Researcher: The target is 5'-methylthioadenosine phosphorylase from Anaerospora, possibly just one domain of it: MNLLKTDFAIIGDTDTLTSDFPMDTGEAGMEILADEMVFETPYGQSPVFRLFALDDRQVITCRLQGGALVSDQSEEIRQAFWVLREVGVKRIIAPGCVRGINPLLEAGDIIIPEDYINLPPRSHVFLEGNARLIMEQALCPELRDELVESGRETGEGRIFSRGIYAVNSASPGESPAELSLLKGHADITGHRLCPEVYLARQLGACYAGVYLVAGGSRAVDTSLLNAVVIAAVRNLAAVGNCDCKAIAKEMQRDIYTPGEM

The starting binder is a nanobody: EVKLVESGGGLVQPGGSLRLSCAASGSGFSLDNMGWYRQTPGKQRDLVADINIDSLKAYGDSVKGRFTISRDNTKNTVYLQMNSLKPEDTAVYYCYGSTESEQDYWGQGTQVTVSS

Structure prediction before any mutation:
Amino acid sequence: MNLLKTDFAIIGDTDTLTSDFPMDTGEAGMEILADEMVFETPYGQSPVFRLFALDDRQVITCRLQGGALVSDQSEEIRQAFWVLREVGVKRIIAPGCVRGINPLLEAGDIIIPEDYINLPPRSHVFLEGNARLIMEQALCPELRDELVESGRETGEGRIFSRGIYAVNSASPGESPAELSLLKGHADITGHRLCPEVYLARQLGACYAGVYLVAGGSRAVDTSLLNAVVIAAVRNLAAVGNCDCKAIAKEMQRDIYTPGEM
Amino acid sequence: EVKLVESGGGLVQPGGSLRLSCAASGSGFSLDNMGWYRQTPGKQRDLVADINIDSLKAYGDSVKGRFTISRDNTKNTVYLQMNSLKPEDTAVYYCYGSTESEQDYWGQGTQVTVSS
């Protein structure tokens, strides 16, 4: 059992994952291998990770700091994704909560977006050096397909297999003109996905988000979302047929070399 | 076959320090990671610290900042420096190692007792 080598990660937050995740999902075949695990990183101590067995595989999970006023999580996320690189993670599933923009969405809906919009000045966090990121297929089609299939197999709730995630910050909020623009181009909005997806690309790892549409006045039960996440991870192979690894290799060849003009 | 032998346990007062050592012996092996778990009666073993061959270090949250893990790859030996010891650190400490083929090895354990 090598606690420092793990192919699968679930990166959630305190609004989405309980302190008892994954055991509170009630899914079979799980055992905690390390309950509270902290790494030394070049960027300081990592957030707390939990390592668990799911059938015959290891899964590392982290609960990022959530909340309504998430002004900048860049160092926490950088620390977390540095750890994911060092332990060799290949597949990343990121559950979270979102606000619906598309009027067809209702509280309790689960949506697996195919792409994202990040229009504010981008807060780019790199694990090392300067890299030109290629964000085609940033959200892995294989992970998305498995999340959709796992969600539909429950026979519960509504599962939306497409949508655009608009990345925002809770403060300042969108202006009326920004809201009008987002309504024309996005289905959900939230504080996650970026810069996580940029860091996942730097790792050469697959990344997909799966999101619960929050209610206006009330916390929504995350139990279905988290069961879908566990089911998806149980069914995924560590090595897939997607292009994520190939895109990462192309990105490395495109690294800017000083003095070339 | 790999054999892990711990040393350095004992009785210490709160606030004191101990240094545990664990040497791996055998032939034809390489340990990818080595570390320490601890167990109190009636509980599961808890991670104390783990270190891989590239010196990536992880700690249980309850010992971060107080304990330091290190290893000497040439001697196949892992060390645990335990500072600022508390009564709740009282446990049997087990050395642990895993090979590249994920074969696991455990030491016999060494008792650490922190009491006034």

Where do they meet?

Modeller: The structures and binding changes I describe are all computed predictions, with no laboratory measurement behind them. Numbering is sequential along each chain, with no antibody scheme.

The site includes the target's N-terminus, Met1 to Leu4, a stretch from Glu36 to Glu40 that is mostly strand, and helical Trp82 and Glu86. The binder's Lys57, Tyr59 and Asp61 pair backbone to backbone with target Glu40, Val38 and Glu36, respectively. The binder's CDR3 hydrogen-bonds to the backbone of target Met1. This design is our initial baseline.

Researcher: Would I regret ordering Ala58Ser + Asp104Arg?

Modeller: Probably; predicted binding is far worse, with no reliable pose. Ala58 in CDR2 rests against target Met37 and Phe39, and Asp104 in CDR3 hydrogen-bonds to Met1. A hydroxyl may suit that greasy patch poorly, and arginine reverses the charge beside the target's N-terminus, but either could be responsible.

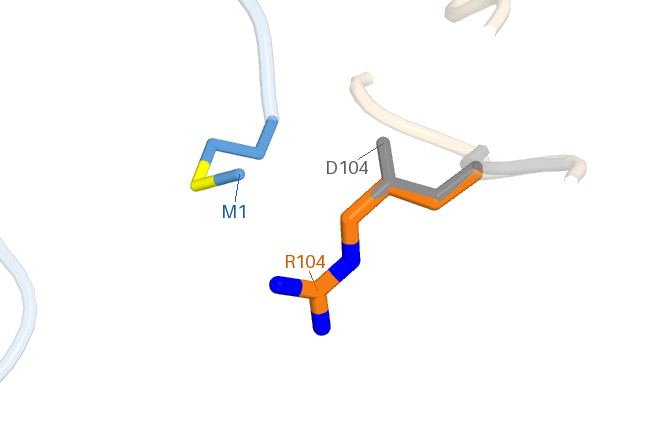
Asp104Arg near target Met1, overlaid on the baseline pose, with the old side chain gray, the new one orange and target residues blue. Only one of the repeated predictions is pictured each time, with dashes for its possible hydrogen bonds; only those that persist from model to model count as bonds in the text.

Researcher: What does Ile51Tyr + Asp104Pro do to binding?

Modeller: It greatly weakens predicted binding. Ile51 in CDR2 only grazes target Leu4, and neither new residue keeps a consistent contact. Proline cannot supply the aspartate's hydrogen bond to Met1. New hydrogen bonds form elsewhere, but the binder's Tyr37 and Asp50 lose target Leu3 and Leu4, suggesting a disturbed fit around the N-terminus.

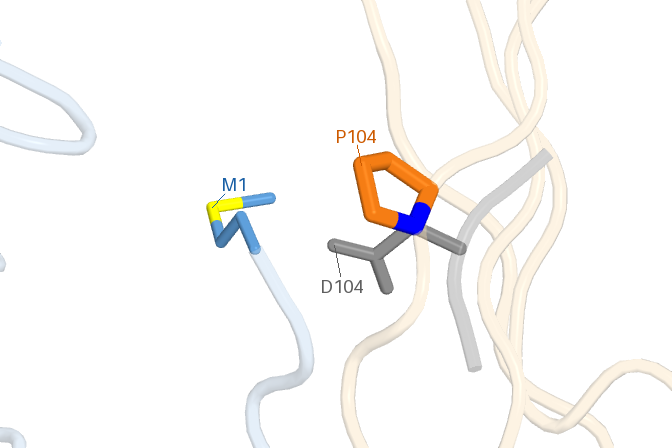
Asp104Pro beside target Met1.

Researcher: Is Lys57His worth pursuing?

Modeller: No, it is predicted to bind far worse, and its placement is uncertain. Lys57 in CDR2 lies against target Glu40, besides pairing with its backbone. Histidine is shorter and mostly neutral, so it may complement that acidic neighbour less well.

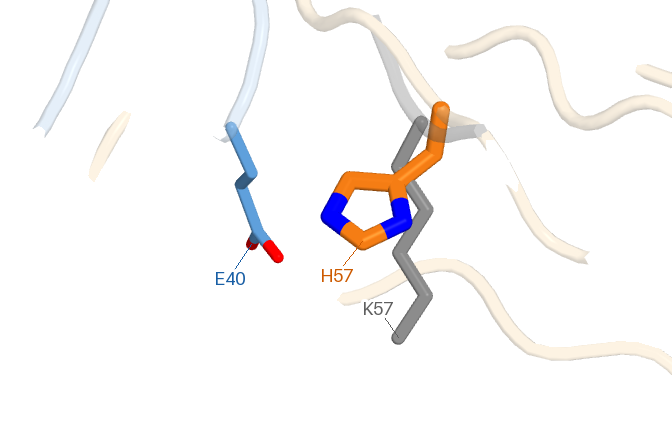
Lys57His near target Glu40, overlaid on the baseline pose.

Researcher: Is Asn52Tyr + Tyr96Leu expected to keep, gain or lose binding?

Modeller: It is expected to lose a great deal, and no convincing complex emerges. Asn52 in CDR2 touches target Leu4, where a large ring might crowd the fit. Leucine in CDR3 lacks the hydroxyl that Tyr96 offers to the backbone of Met1. Their effects cannot be separated.

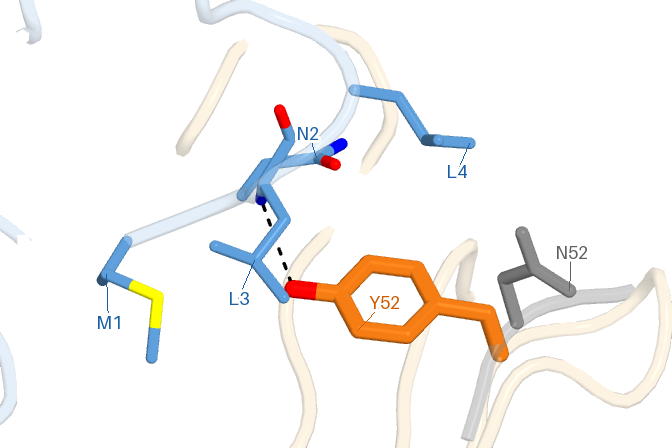
Asn52Tyr with target Met1, Asn2, Leu3 and Leu4.

Researcher: Say what Tyr59Phe + Ser98Tyr does to the interaction.

Modeller: It tightens the modelled interaction. In CDR2, Phe59 keeps the backbone bond to target Val38 and the contact with Glu40, so the hydroxyl seems dispensable. In CDR3, Tyr98 trades serine's hydrogen bond to Met1 for packing against Met1 and Asn2, while binder Tyr37 loses target Leu3. The ring's broader coverage could explain the gain, though neither substitution is isolated. Both enter the baseline.

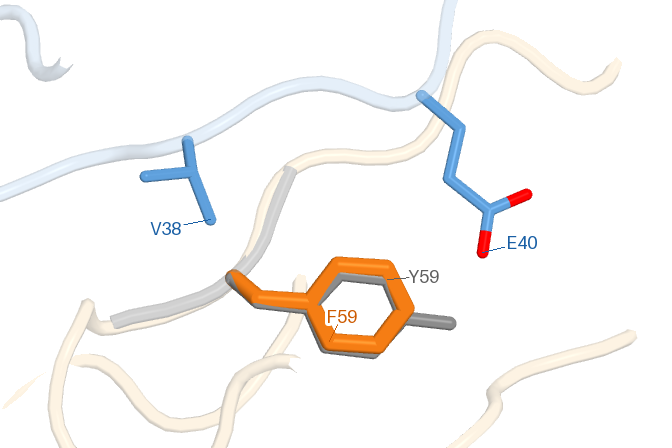
Tyr59Phe with target Val38 and Glu40.

Researcher: Is Leu56Met an order I'd regret?

Modeller: Probably; computed binding falls sharply. Leu56 in CDR2 nestles among target Leu4, Phe39, Trp82 and Glu86. Methionine keeps Phe39 and Glu86 and reaches Val87, but loses Leu4 and Trp82. It is still hydrophobic, which suggests that leucine's branched shape matters.

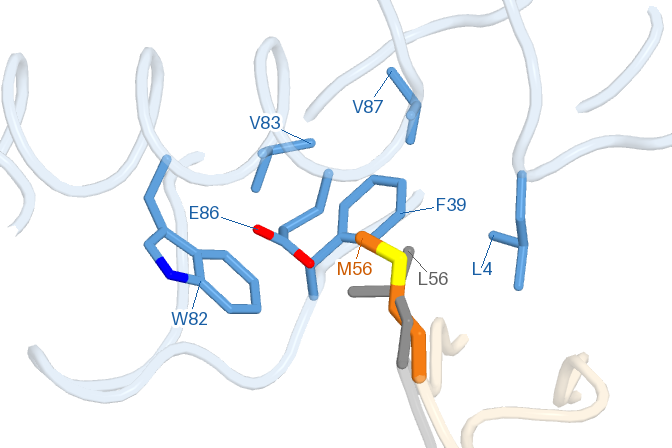
Leu56Met among target Leu4, Phe39, Trp82, Glu86 and Val87.

Researcher: How does Lys57Val + Phe59Met affect binding?

Modeller: It weakens predicted binding severely, leaving no dependable pose. Both positions pair with the target strand, at Glu40 and Val38. The new residues could in principle make the same backbone bonds, so losing the positive charge, the ring or both may be what costs.

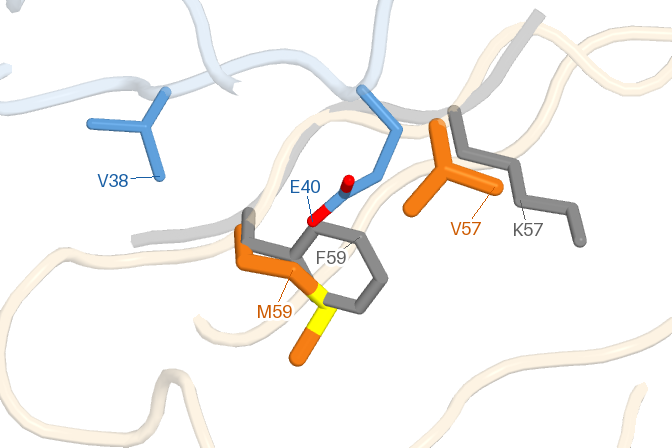
Lys57Val + Phe59Met with target Val38 and Glu40.

Researcher: Does Lys57Arg merit pursuing?

Modeller: Not for binding, which is predicted to stay about the same. Arginine preserves the backbone bond to target Glu40 and lies against that residue. Considering histidine and valine too, a long, positive side chain seems to suit this position. The baseline keeps lysine.

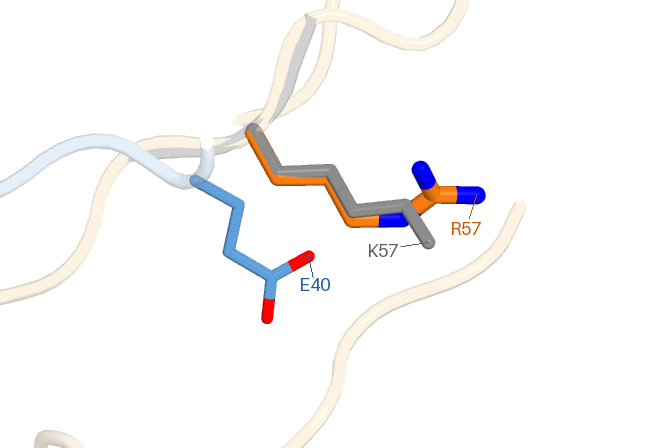
Lys57Arg beside target Glu40.

Researcher: Should I expect Leu56Phe to keep, gain or lose binding?

Modeller: Expect a large loss; the prediction settles on no clear pose. The rigid ring may be too bulky for the space leucine occupies against target Phe39 and Trp82.

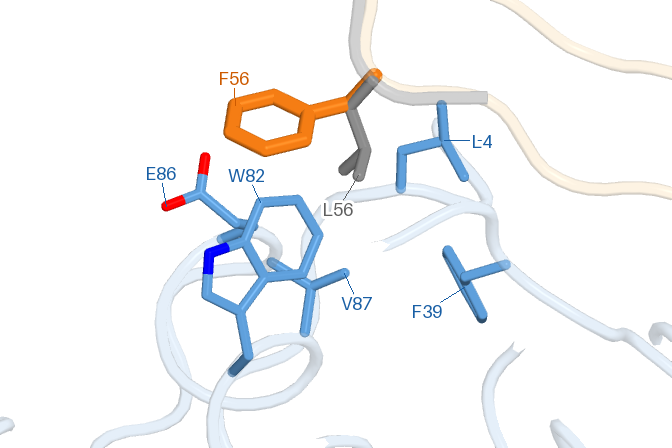
Leu56Phe near target Leu4, Phe39, Trp82 and Glu86, overlaid on the baseline pose.

Researcher: Tell me what Asp50Glu does to the interaction.

Modeller: It tightens it, according to the prediction. This CDR2 residue touches target Leu4 before and after, while binder Tyr37 regains Leu3 and Leu56 loses Leu4. With charge unchanged, the extra methylene may seat the target's N-terminus better, though the contacts do not settle why. Glu50 joins the baseline.

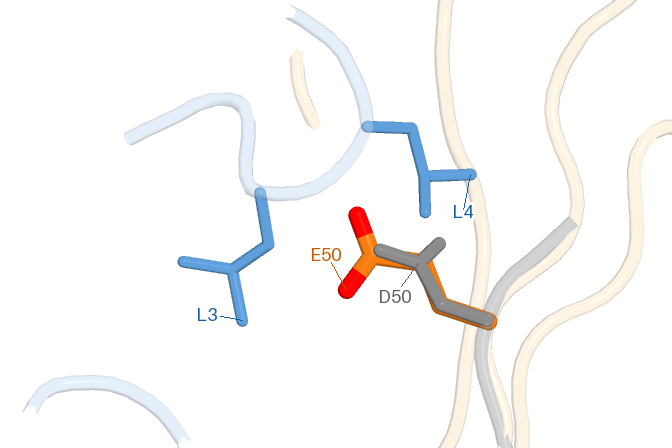
Asp50Glu with target Leu3 and Leu4.

Researcher: Would ordering Leu56Asp be a mistake for binding?

Modeller: Probably; predicted binding is much poorer, without a trustworthy pose. Aspartate would put a negative charge where leucine meets target Phe39 and Trp82, and beside acidic Glu86. Both the cost of burying it and repulsion are plausible reasons.

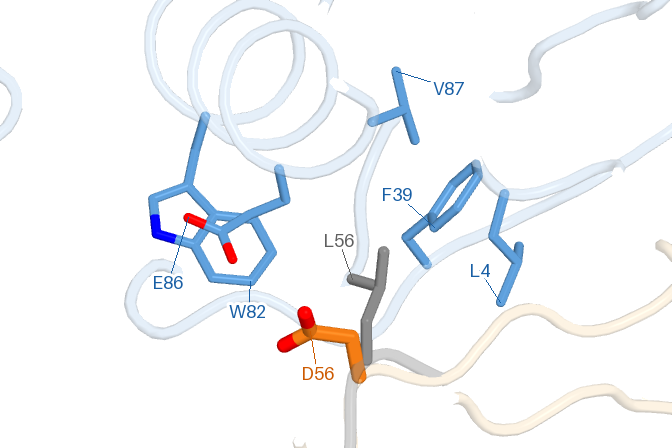
Leu56Asp near target Phe39, Trp82 and Glu86, overlaid on the baseline pose.

Researcher: What happens to binding with Tyr98Ile + Asp104Glu?

Modeller: Nothing notable; predicted binding holds about steady. Ile98 keeps target Asn2 but loses Met1, Glu104 only brushes Met1, and Tyr96 loses its hydrogen bond there. Binder Tyr37 and Glu50 also lose their contacts. New packing of binder Asn33 on target Leu4 and Ala58 on Met37 may compensate, so the hydrogen bonds to Met1 appear replaceable. The baseline stays.

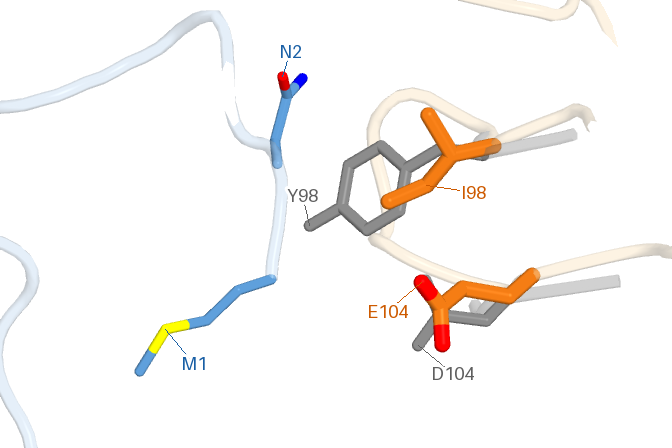
Tyr98Ile + Asp104Glu with target Met1 and Asn2.

Researcher: Is Leu56Lys + Phe59Ile worth following up?

Modeller: No, modelled binding is far worse and the pose is unresolved. Lysine might seem a partner for target Glu86, but it would bring charge against Phe39 and Trp82. Isoleucine also removes the ring lying on Glu40, so the blame cannot be assigned.

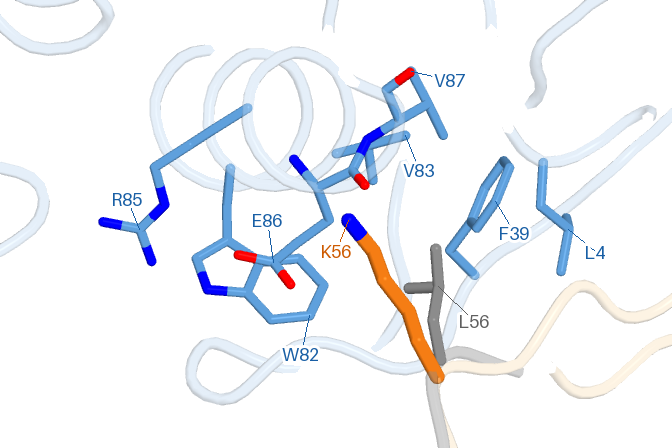
Leu56Lys near target Phe39, Trp82, Arg85 and Glu86, overlaid on the baseline pose.

Researcher: Is Leu56Pro + Tyr98Trp likely to keep, gain or lose binding?

Modeller: It is predicted to lose heavily, with no credible docking. Proline lacks leucine's reach toward target Phe39 and Trp82 and could distort the neighbouring backbone pairing. Tryptophan might also crowd Met1 and Asn2, where tyrosine sits.

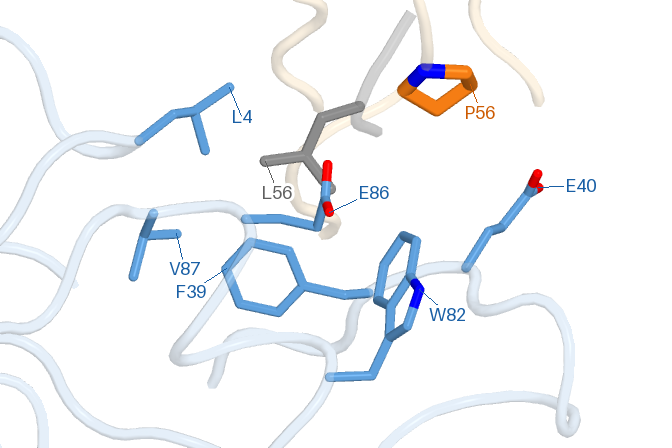
Leu56Pro near target Phe39, Glu40, Trp82 and Glu86, overlaid on the baseline pose.

Researcher: Say what Leu56Ile does to the interaction.

Modeller: It loosens the predicted interaction drastically, and no firm pose remains. Isoleucine matches leucine in size and hydrophobicity but branches nearer the backbone. The space against target Phe39, Trp82 and Glu86 therefore seems to select for shape.

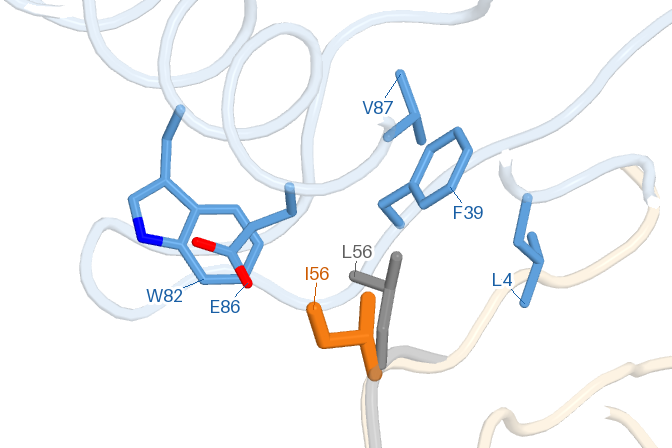
Leu56Ile near target Phe39, Trp82 and Glu86, overlaid on the baseline pose.

Researcher: Would I regret ordering Asn33Gln?

Modeller: Probably; predicted binding gets worse, though less drastically. In the baseline, Asn33 in CDR1 hydrogen-bonds to target Asn2, whereas glutamine lies against Leu4. Binder Glu50 shifts from Leu4 to Leu3, and Tyr37 and Asn52 lose their contacts. The longer amide may disturb the N-terminal fit more than new packing by Leu56 and Ala58 can offset.

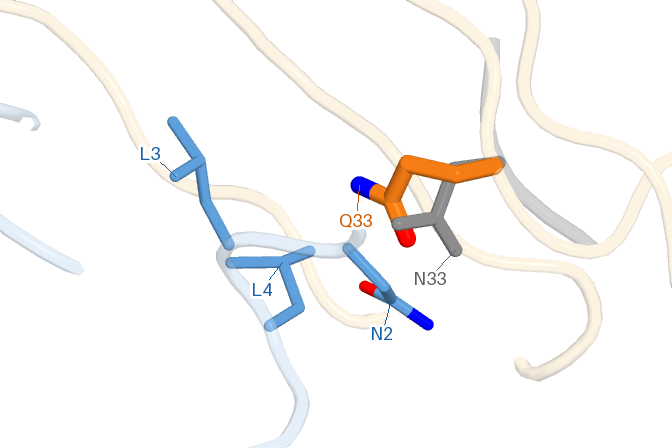
Asn33Gln with target Asn2, Leu3 and Leu4.

Researcher: Which design comes out best overall?

Modeller: The one carrying Asp50Glu + Tyr59Phe + Ser98Tyr. It is predicted to bind better than the start, with a confidently modelled interface: EVKLVESGGGLVQPGGSLRLSCAASGSGFSLDNMGWYRQTPGKQRDLVAEINIDSLKAFGDSVKGRFTISRDNTKNTVYLQMNSLKPEDTAVYYCYGYTESEQDYWGQGTQVTVSS

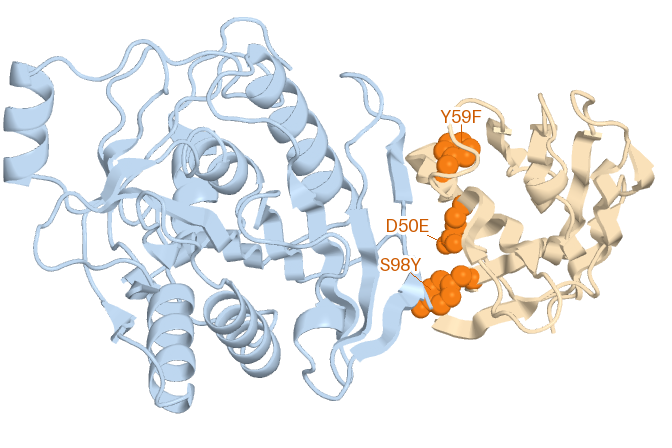
The whole final complex, with the target pale blue, the binder pale orange and side chains that differ from the start as orange spheres.

Researcher: What does this target want from a binder?

Modeller: The predictions favor leucine at binder position 56, against target Phe39, Trp82 and Glu86. Every replacement tried fares far worse, even similar hydrophobic ones. They also favor keeping the backbone pairing of positions 57, 59 and 61 with target Glu40, Val38 and Glu36. Lysine or arginine suits 57, where histidine is best avoided. Small Ala58 and an aromatic at 59 are sensible to retain, though changes there come only in combinations.

Around the target's N-terminus, the predictions favor glutamate over aspartate at binder position 50 and asparagine over glutamine at 33. Tyr98 with Asp104 works about as well as Ile98 with Glu104. Designs that give up the acid at 104, or combine a bulky 52 with the loss of Tyr96, fare badly, although paired substitutions leave the cause open.